Scientist: A tyrosine sits among the loops of our target, a reactive intermediate/imine deaminase family protein from Burkholderiales.

The target sequence is: MKFIQTDKAPLPGGHYSQAVVAGGFIFVAGQLPFDAARPGHLAEGVGAQAMQALENVRHVLEAAGASMQHIVNATIFVTDMAHWPEVNRVYAQALKEHRPARTVAVSSQLHYGALVEVQVTAVLAAD

The starting nanobody is: QVQLVESGGGLVQPGRSLRLSCAASGYDISDYIMAWYRQAPGKQRELVASISKDGGAYYADSVKGRFTISRDNGKNTVYLQMNSLKPEDTAVYYCNVAMSNYWGQGTQVTVSS

Here is the predicted structure of the unmutated complex.
Amino acid sequence: MKFIQTDKAPLPGGHYSQAVVAGGFIFVAGQLPFDAARPGHLAEGVGAQAMQALENVRHVLEAAGASMQHIVNATIFVTDMAHWPEVNRVYAQALKEHRPARTVAVSSQLHYGALVEVQVTAVLAAD
Amino acid sequence: QVQLVESGGGLVQPGRSLRLSCAASGYDISDYIMAWYRQAPGKQRELVASISKDGGAYYADSVKGRFTISRDNGKNTVYLQMNSLKPEDTAVYYCNVAMSNYWGQGTQVTVSS
């Protein structure tokens, strides 16, 4: 198995990797809405947080040699279902025509007071 | 050039209080989320509390109601008030700029009779 690290996404704050490649799949750790270029800064507002979390997913996938189009499963955590319509609009813009399997769940809180966290599983490209 | 220096740890009896300080230099903390982590012997480092630039706080369930995080941006310092301390709070406590490589060296807290 292969462990992925890139400076373009927030470095792990604990005992985990940004992604693990195994069995033809890429398992991306849940991405919080921090910008790697601005350590300690959490994007303001749920839409901006969704955008940043998805950009972090993109950077990690690119470091593993894949793209957002290789996502087969997405799990999206929000701290309130009232956030979901705005998160969904941002999510749909990021994935365009691609429609992976998806779960949306409410978590009572996320680390650092984040409103959104995104975890994905992707497949390595067959080409 | 960024330094975070924790202080205020020590040995205390269960039920007592301690106040930790984290003084920052080379980095203006006023716009950033600051956090306290702890690591007990043989365990993983865990997030204890964080505080946003506007003072909004997050707490791990294990410390909620007993610990209070605060900041004084004028002194470039973050605090952790730890009340009703328990033996399971025994750990090295670290100050951190959230989701970054900026860590302090830690201060030991031991809760024991």

Colleague: That is target Y112, numbering each chain sequentially, with no antibody scheme. Every structure and binding effect here is computed, with no assay behind it.

Scientist: Do the CDR1 swaps Y32V and I33L make a better binder? The starting nanobody has no reliable placement to read contacts from.

Colleague: Yes, a far better one, by prediction, and it becomes the parent sequence. V32 rests on target G40, while L33 meets target F34, L42 and Y112 and forms a backbone hydrogen bond with G40. Hydrophobic packing probably anchors the loop, though neither swap can be credited alone.

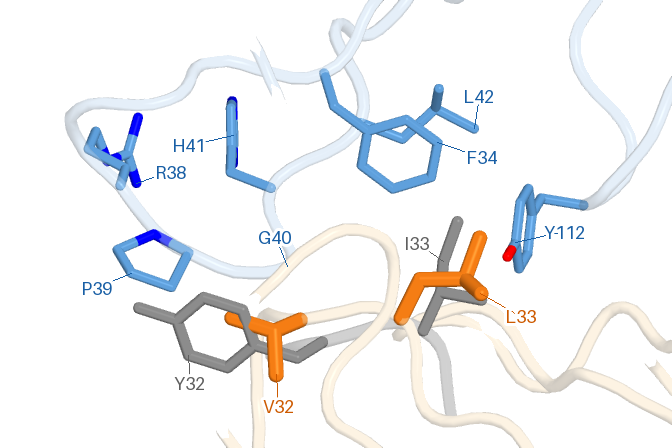
Y32V and I33L, old side chains gray and new orange, with target F34, G40, L42 and Y112 in blue. Throughout, dashed lines are the polar contacts of just the one model drawn; only those that persist from model to model count as bonds in the text.

Scientist: I need a binder at least as good as the parent sequence. Does Y59I clear that bar? In CDR2, Y59 grazes target Q109.

Colleague: Yes, it roughly matches it in prediction, but isn't adopted. Isoleucine also just brushes Q109, suggesting a peripheral position.

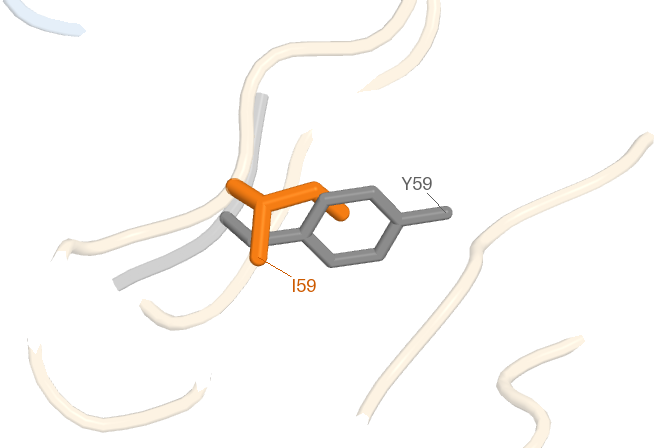
Y59I, with no target residue close enough to draw.

Scientist: Which direction does binding move with S50R and N101S? S50 in CDR2 skims target Y112, and N101 in CDR3 lies against target L11.

Colleague: Downward, the prediction says, so neither stays. R50 presses on Y112, but S101 hardly reaches L11. Binder Q44 loses target H15, and binder L47 loses target H111 and Y112. The long arginine may push the framework away.

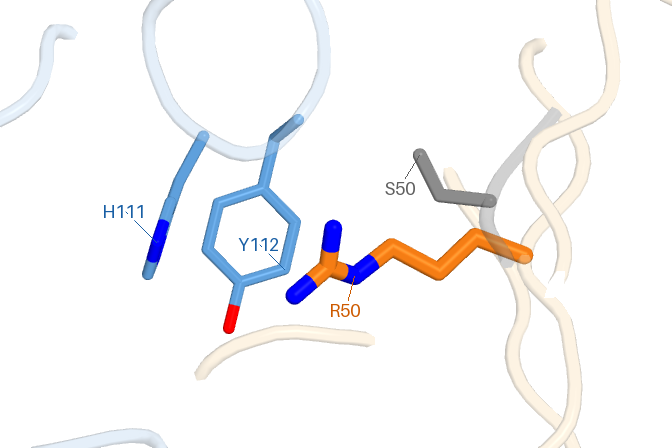
S50R beside target H111 and Y112.

Scientist: Would the Y27T, A98S mutant be a stronger or weaker candidate? Y27 in CDR1 hydrogen-bonds to target P39's backbone. A98 in CDR3 contacts target F34 and Y112 and pairs backbones with G40.

Colleague: Far weaker, it seems from the modelling, and it is discarded. No dependable pose remains. Threonine may be too short to reach P39, or serine too polar for the aromatic patch.

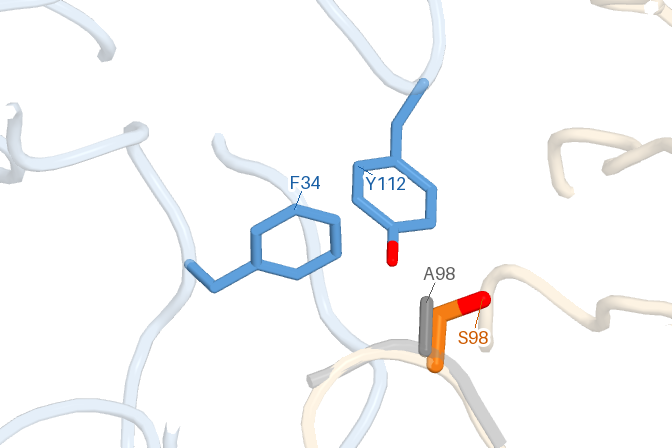
A98S beside target F34 and Y112.

Scientist: If we make M99W in CDR3, do we lose affinity? M99 nestles against target P10, F34 and Y112.

Colleague: Yes, predicted affinity falls sharply, so methionine stays. The mutant can't be placed with confidence, probably because the rigid indole is too large for this space.

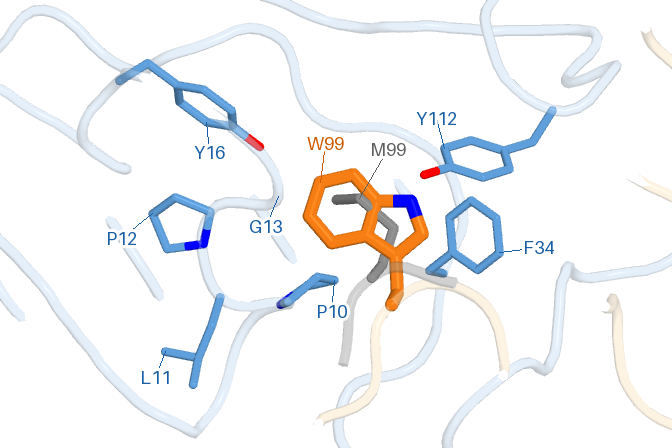
M99W amid target P10, L11, F34 and Y112.

Scientist: I'm tempted to drop Y58N from the panel. Would that mean missing a better binder? Y58 in CDR2 leans on target Q109, H111 and Y112.

Colleague: Yes, keep it; it is predicted to bind better and becomes the parent sequence. N58 only brushes target Y112 and G113, so the contacts don't explain the gain.

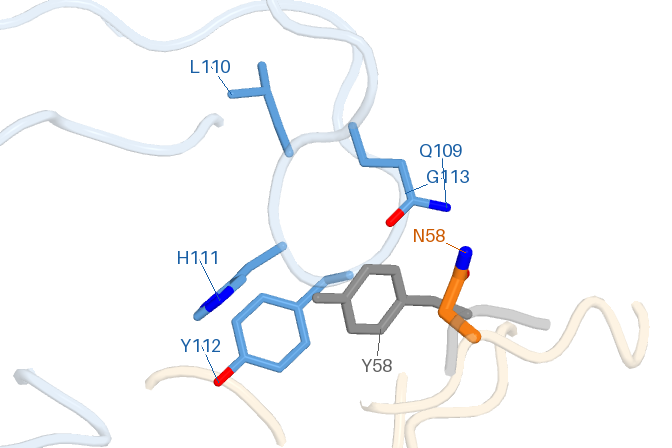
Y58N near target Q109, H111, Y112 and G113.

Scientist: Does D31E in CDR1 make this a better binder? D31 rests against target H41 and hydrogen-bonds to it.

Colleague: No, it is computed to be about the same, and D31 stays. Glutamate scarcely meets H41, so that bond probably contributes little.

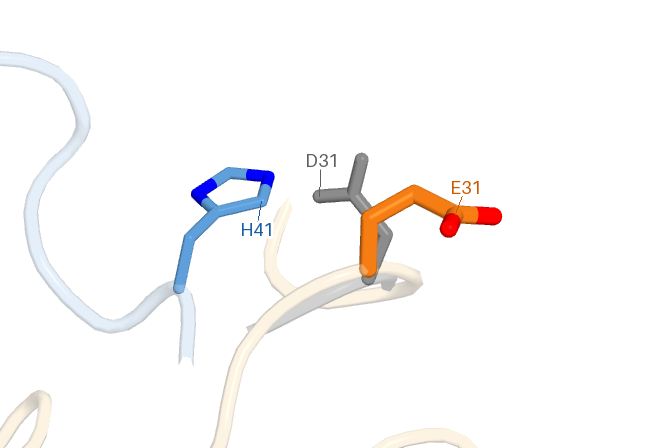
D31E beside target H41.

Scientist: Is the L33W, S100D mutant at least as good as the parent sequence? L33 contacts target F34, L42 and Y112 and bonds to G40, while S100 in CDR3 grazes target L11 and P39.

Colleague: No, it is predicted to fall far short, and is set aside. It has no convincing pose. Tryptophan may overfill the patch, though aspartate's charge near nonpolar residues could also hurt.

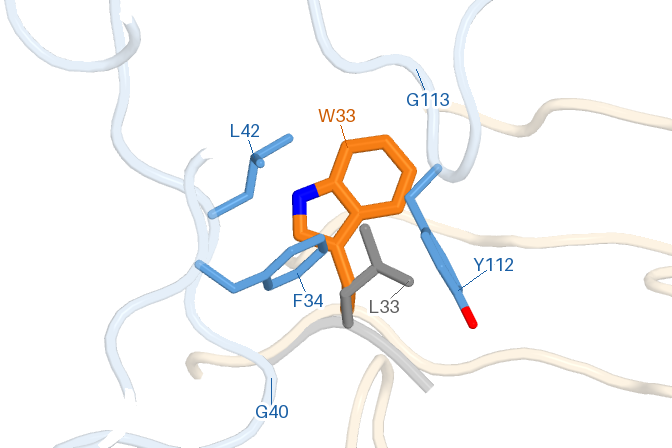
L33W near target F34, G40, L42 and Y112.

Scientist: Which way does binding move with L33I and M99L? L33 has those same contacts. M99 now touches target P10, L32, F34 and Y112, with a backbone hydrogen bond to L11.

Colleague: Upward, as modelled, giving a new parent sequence. Both positions keep their contacts, so any explanation is subtler, perhaps leucine's lower flexibility. Isoleucine's return also suggests that the pose never required L33.

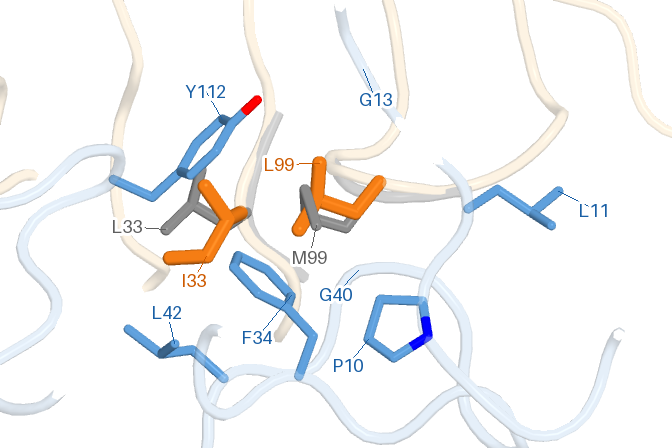
L33I and M99L with target P10, L11, F34, L42 and Y112.

Scientist: Would S100Y give a stronger or weaker candidate? S100 now sits against target P39.

Colleague: Weaker, by prediction, so serine stays. Tyrosine still meets P39, but binder Y102 loses that contact, binder Y37 leaves target G13, and binder L99 loses its bond to target L11. The ring may shift CDR3.

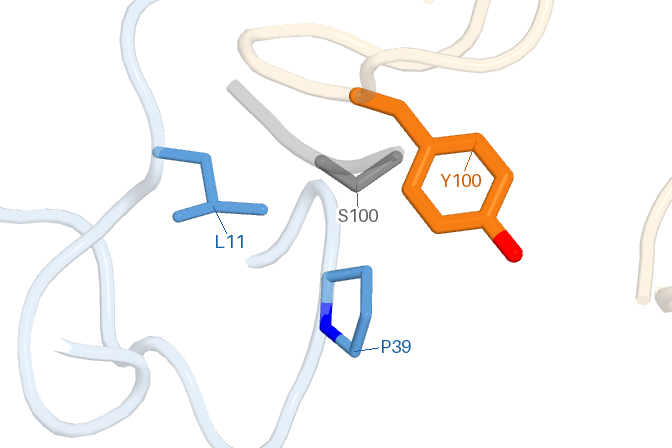
S100Y beside target L11 and P39.

Scientist: If we make Y27H and Y102R, do we lose affinity? Y27 and CDR3's Y102 both lie against target P39, and Y27 bonds to its backbone.

Colleague: Yes, computed affinity falls, and both tyrosines stay. Neither replacement holds a lasting contact. Binder V97 also leaves P39, and binder Y37 and L99 suffer the same losses as with S100Y. Aromatic rings suit proline, so the tyrosines may brace the interface.

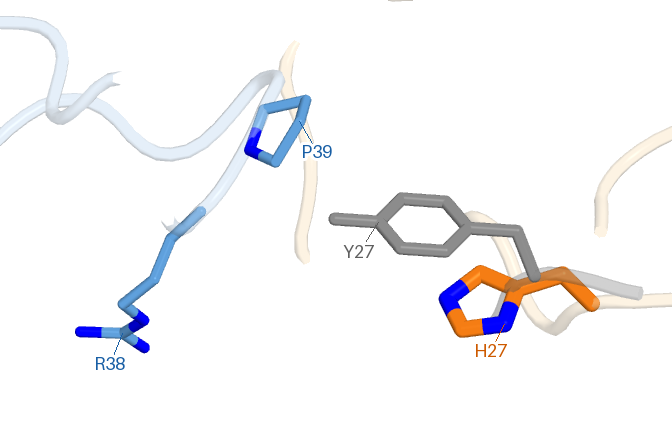
Y27H beside target R38 and P39.

Scientist: Would dropping I33V mean missing a better binder? I33 meets target F34, L42 and Y112 and pairs backbones with G40.

Colleague: Yes, keep it; it is expected to bind better and becomes the parent sequence. Valine retains all of that, and binder Q44 gains a hydrogen bond to target H15. A smaller side chain may let the nanobody settle closer.

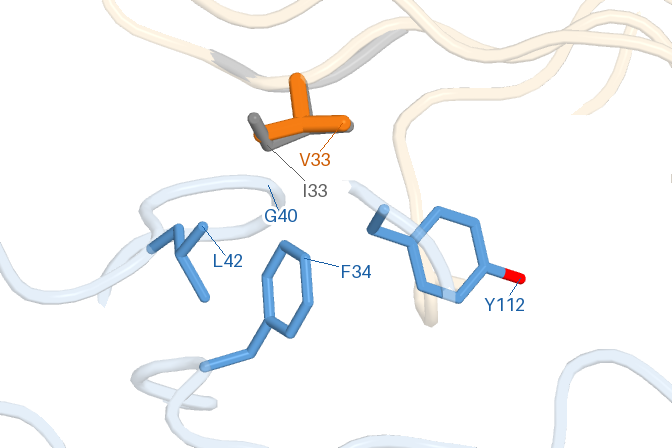
I33V with target F34, G40, L42 and Y112.

Scientist: Do Y59Q and L99I make a better binder? Y59 skims target Q109. L99 contacts target P10, L32, F34 and Y112 and bonds to L11.

Colleague: No, a far worse one in prediction, so neither is kept. Q59 has no stable contact, and I99 loses L32 and the L11 bond. Binder Y37 leaves target G13, and binder Q44 loses its bond to target H15. Binder N58 trades its bond to target G113 for one to Q109, while binder A98 bonds to target G40 and binder S100 meets target P39. The interface appears to shift unfavorably.

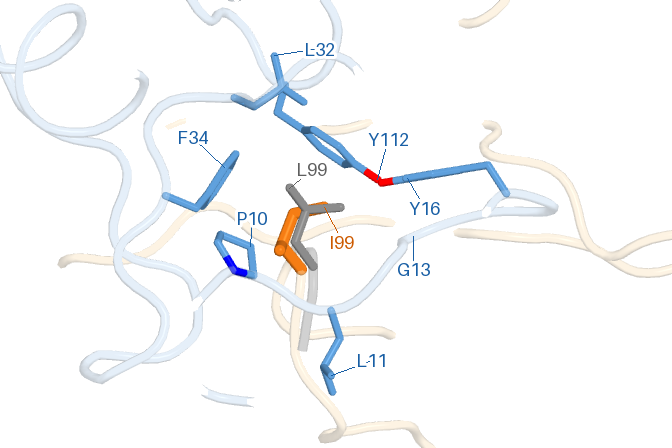
L99I among target P10, L11, L32, F34 and Y112.

Scientist: I need to at least match the parent sequence. Does G56R manage that? G56 in CDR2 has no persistent target contact.

Colleague: Yes, predicted binding is about level, though glycine stays. Arginine finds no steady partner either. Binder Q44's bond to target H15 disappears, suggesting that it is dispensable.

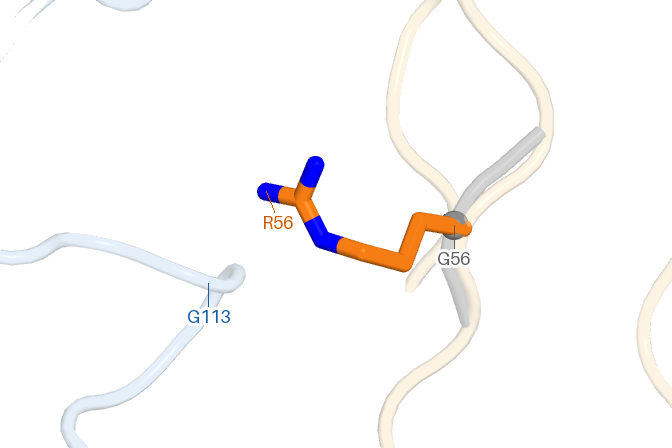
G56R near target G113.

Scientist: Where does binding go with Y59F? Y59 still just reaches target Q109.

Colleague: Nowhere; the prediction stays essentially flat, and the parent sequence stands. Phenylalanine grazes Q109 too, so the hydroxyl seems unimportant.

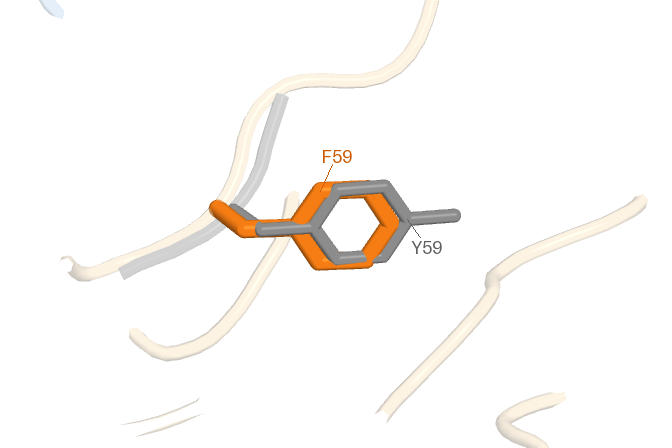
Y59F, with no target residue near enough to show.

Scientist: Is the K53R, L99F mutant a stronger or weaker candidate? K53 in CDR2 forms a salt bridge with target E44, and L99 has its hydrophobic contacts and its bond to target L11.

Colleague: Much weaker, the modelling suggests, and it isn't kept. Arginine preserves the bridge and phenylalanine the packing, but the L11 bond goes, along with binder Y37's contact with target G13 and binder Q44's bond to target H15. Binder A98 gains a backbone bond to target G40. Phenylalanine's bulk is the likelier cause, though it isn't isolated.

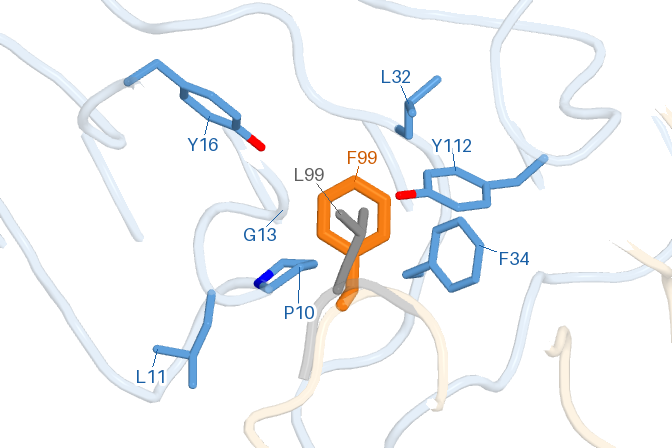
L99F among target P10, L11, L32, F34 and Y112.

Scientist: If we make L99I alone, starting from those same leucine contacts, do we lose affinity?

Colleague: Yes, predicted affinity falls, so leucine stays. I99 keeps target P10, F34 and Y112 but loses L32 and the L11 bond. Binder Y27, Y37 and Q44 lose interactions, while binder A98 and S100 gain them. Branching next to the backbone probably distorts the fit. The drop is larger with Y59Q alongside, so that swap may carry its own cost.

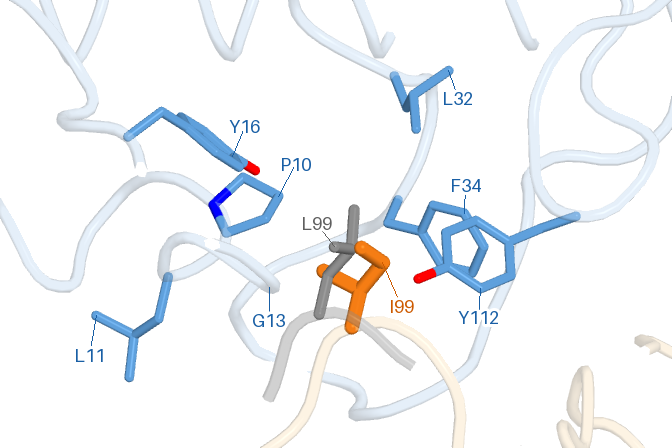
L99I beside target P10, L11, L32, F34 and Y112.

Scientist: Which design is best overall?

Colleague: The mutant carrying Y32V, I33V, Y58N and M99L, which has a confidently modelled interface and is predicted to bind far better than the start.

Its sequence is: QVQLVESGGGLVQPGRSLRLSCAASGYDISDVVMAWYRQAPGKQRELVASISKDGGANYADSVKGRFTISRDNGKNTVYLQMNSLKPEDTAVYYCNVALSNYWGQGTQVTVSS

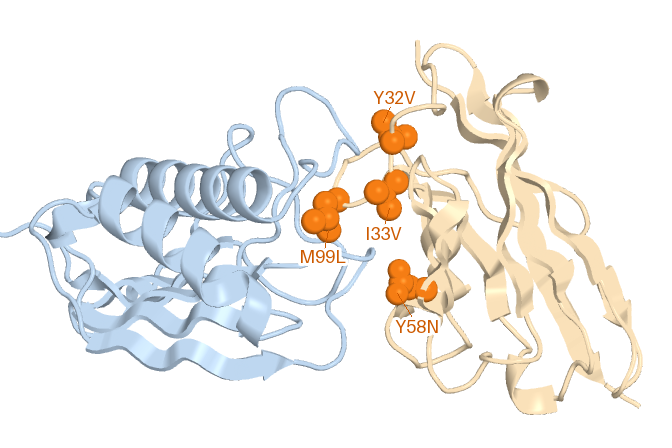
The final complex, target pale blue and binder pale orange, with side chains that differ from the start as orange spheres.

Scientist: So what does this target want from a binder?

Colleague: The predictions favor compact hydrophobic side chains against target F34 and Y112: valine at binder position 33, alanine at 98 and leucine at 99, with backbone bonds to target G40 and L11. Binder V32 covers target G40 and H41, while binder Y27, V97 and Y102 surround target P39. Framework Y37 and L47 also engage Y112, and binder K53 offers a positive charge to target E44. At binder position 58, asparagine, which bonds to target G113's backbone, is preferred to tyrosine.

Binder positions 31, 56 and 59 tolerate the single swaps tried. The predictions disfavor aromatic bulk or isoleucine at 99 and tyrosine at 100. From paired swaps, and so less certainly, they also argue against bulk at 33 or 50, polarity at 98, and removing the tyrosines around target P39.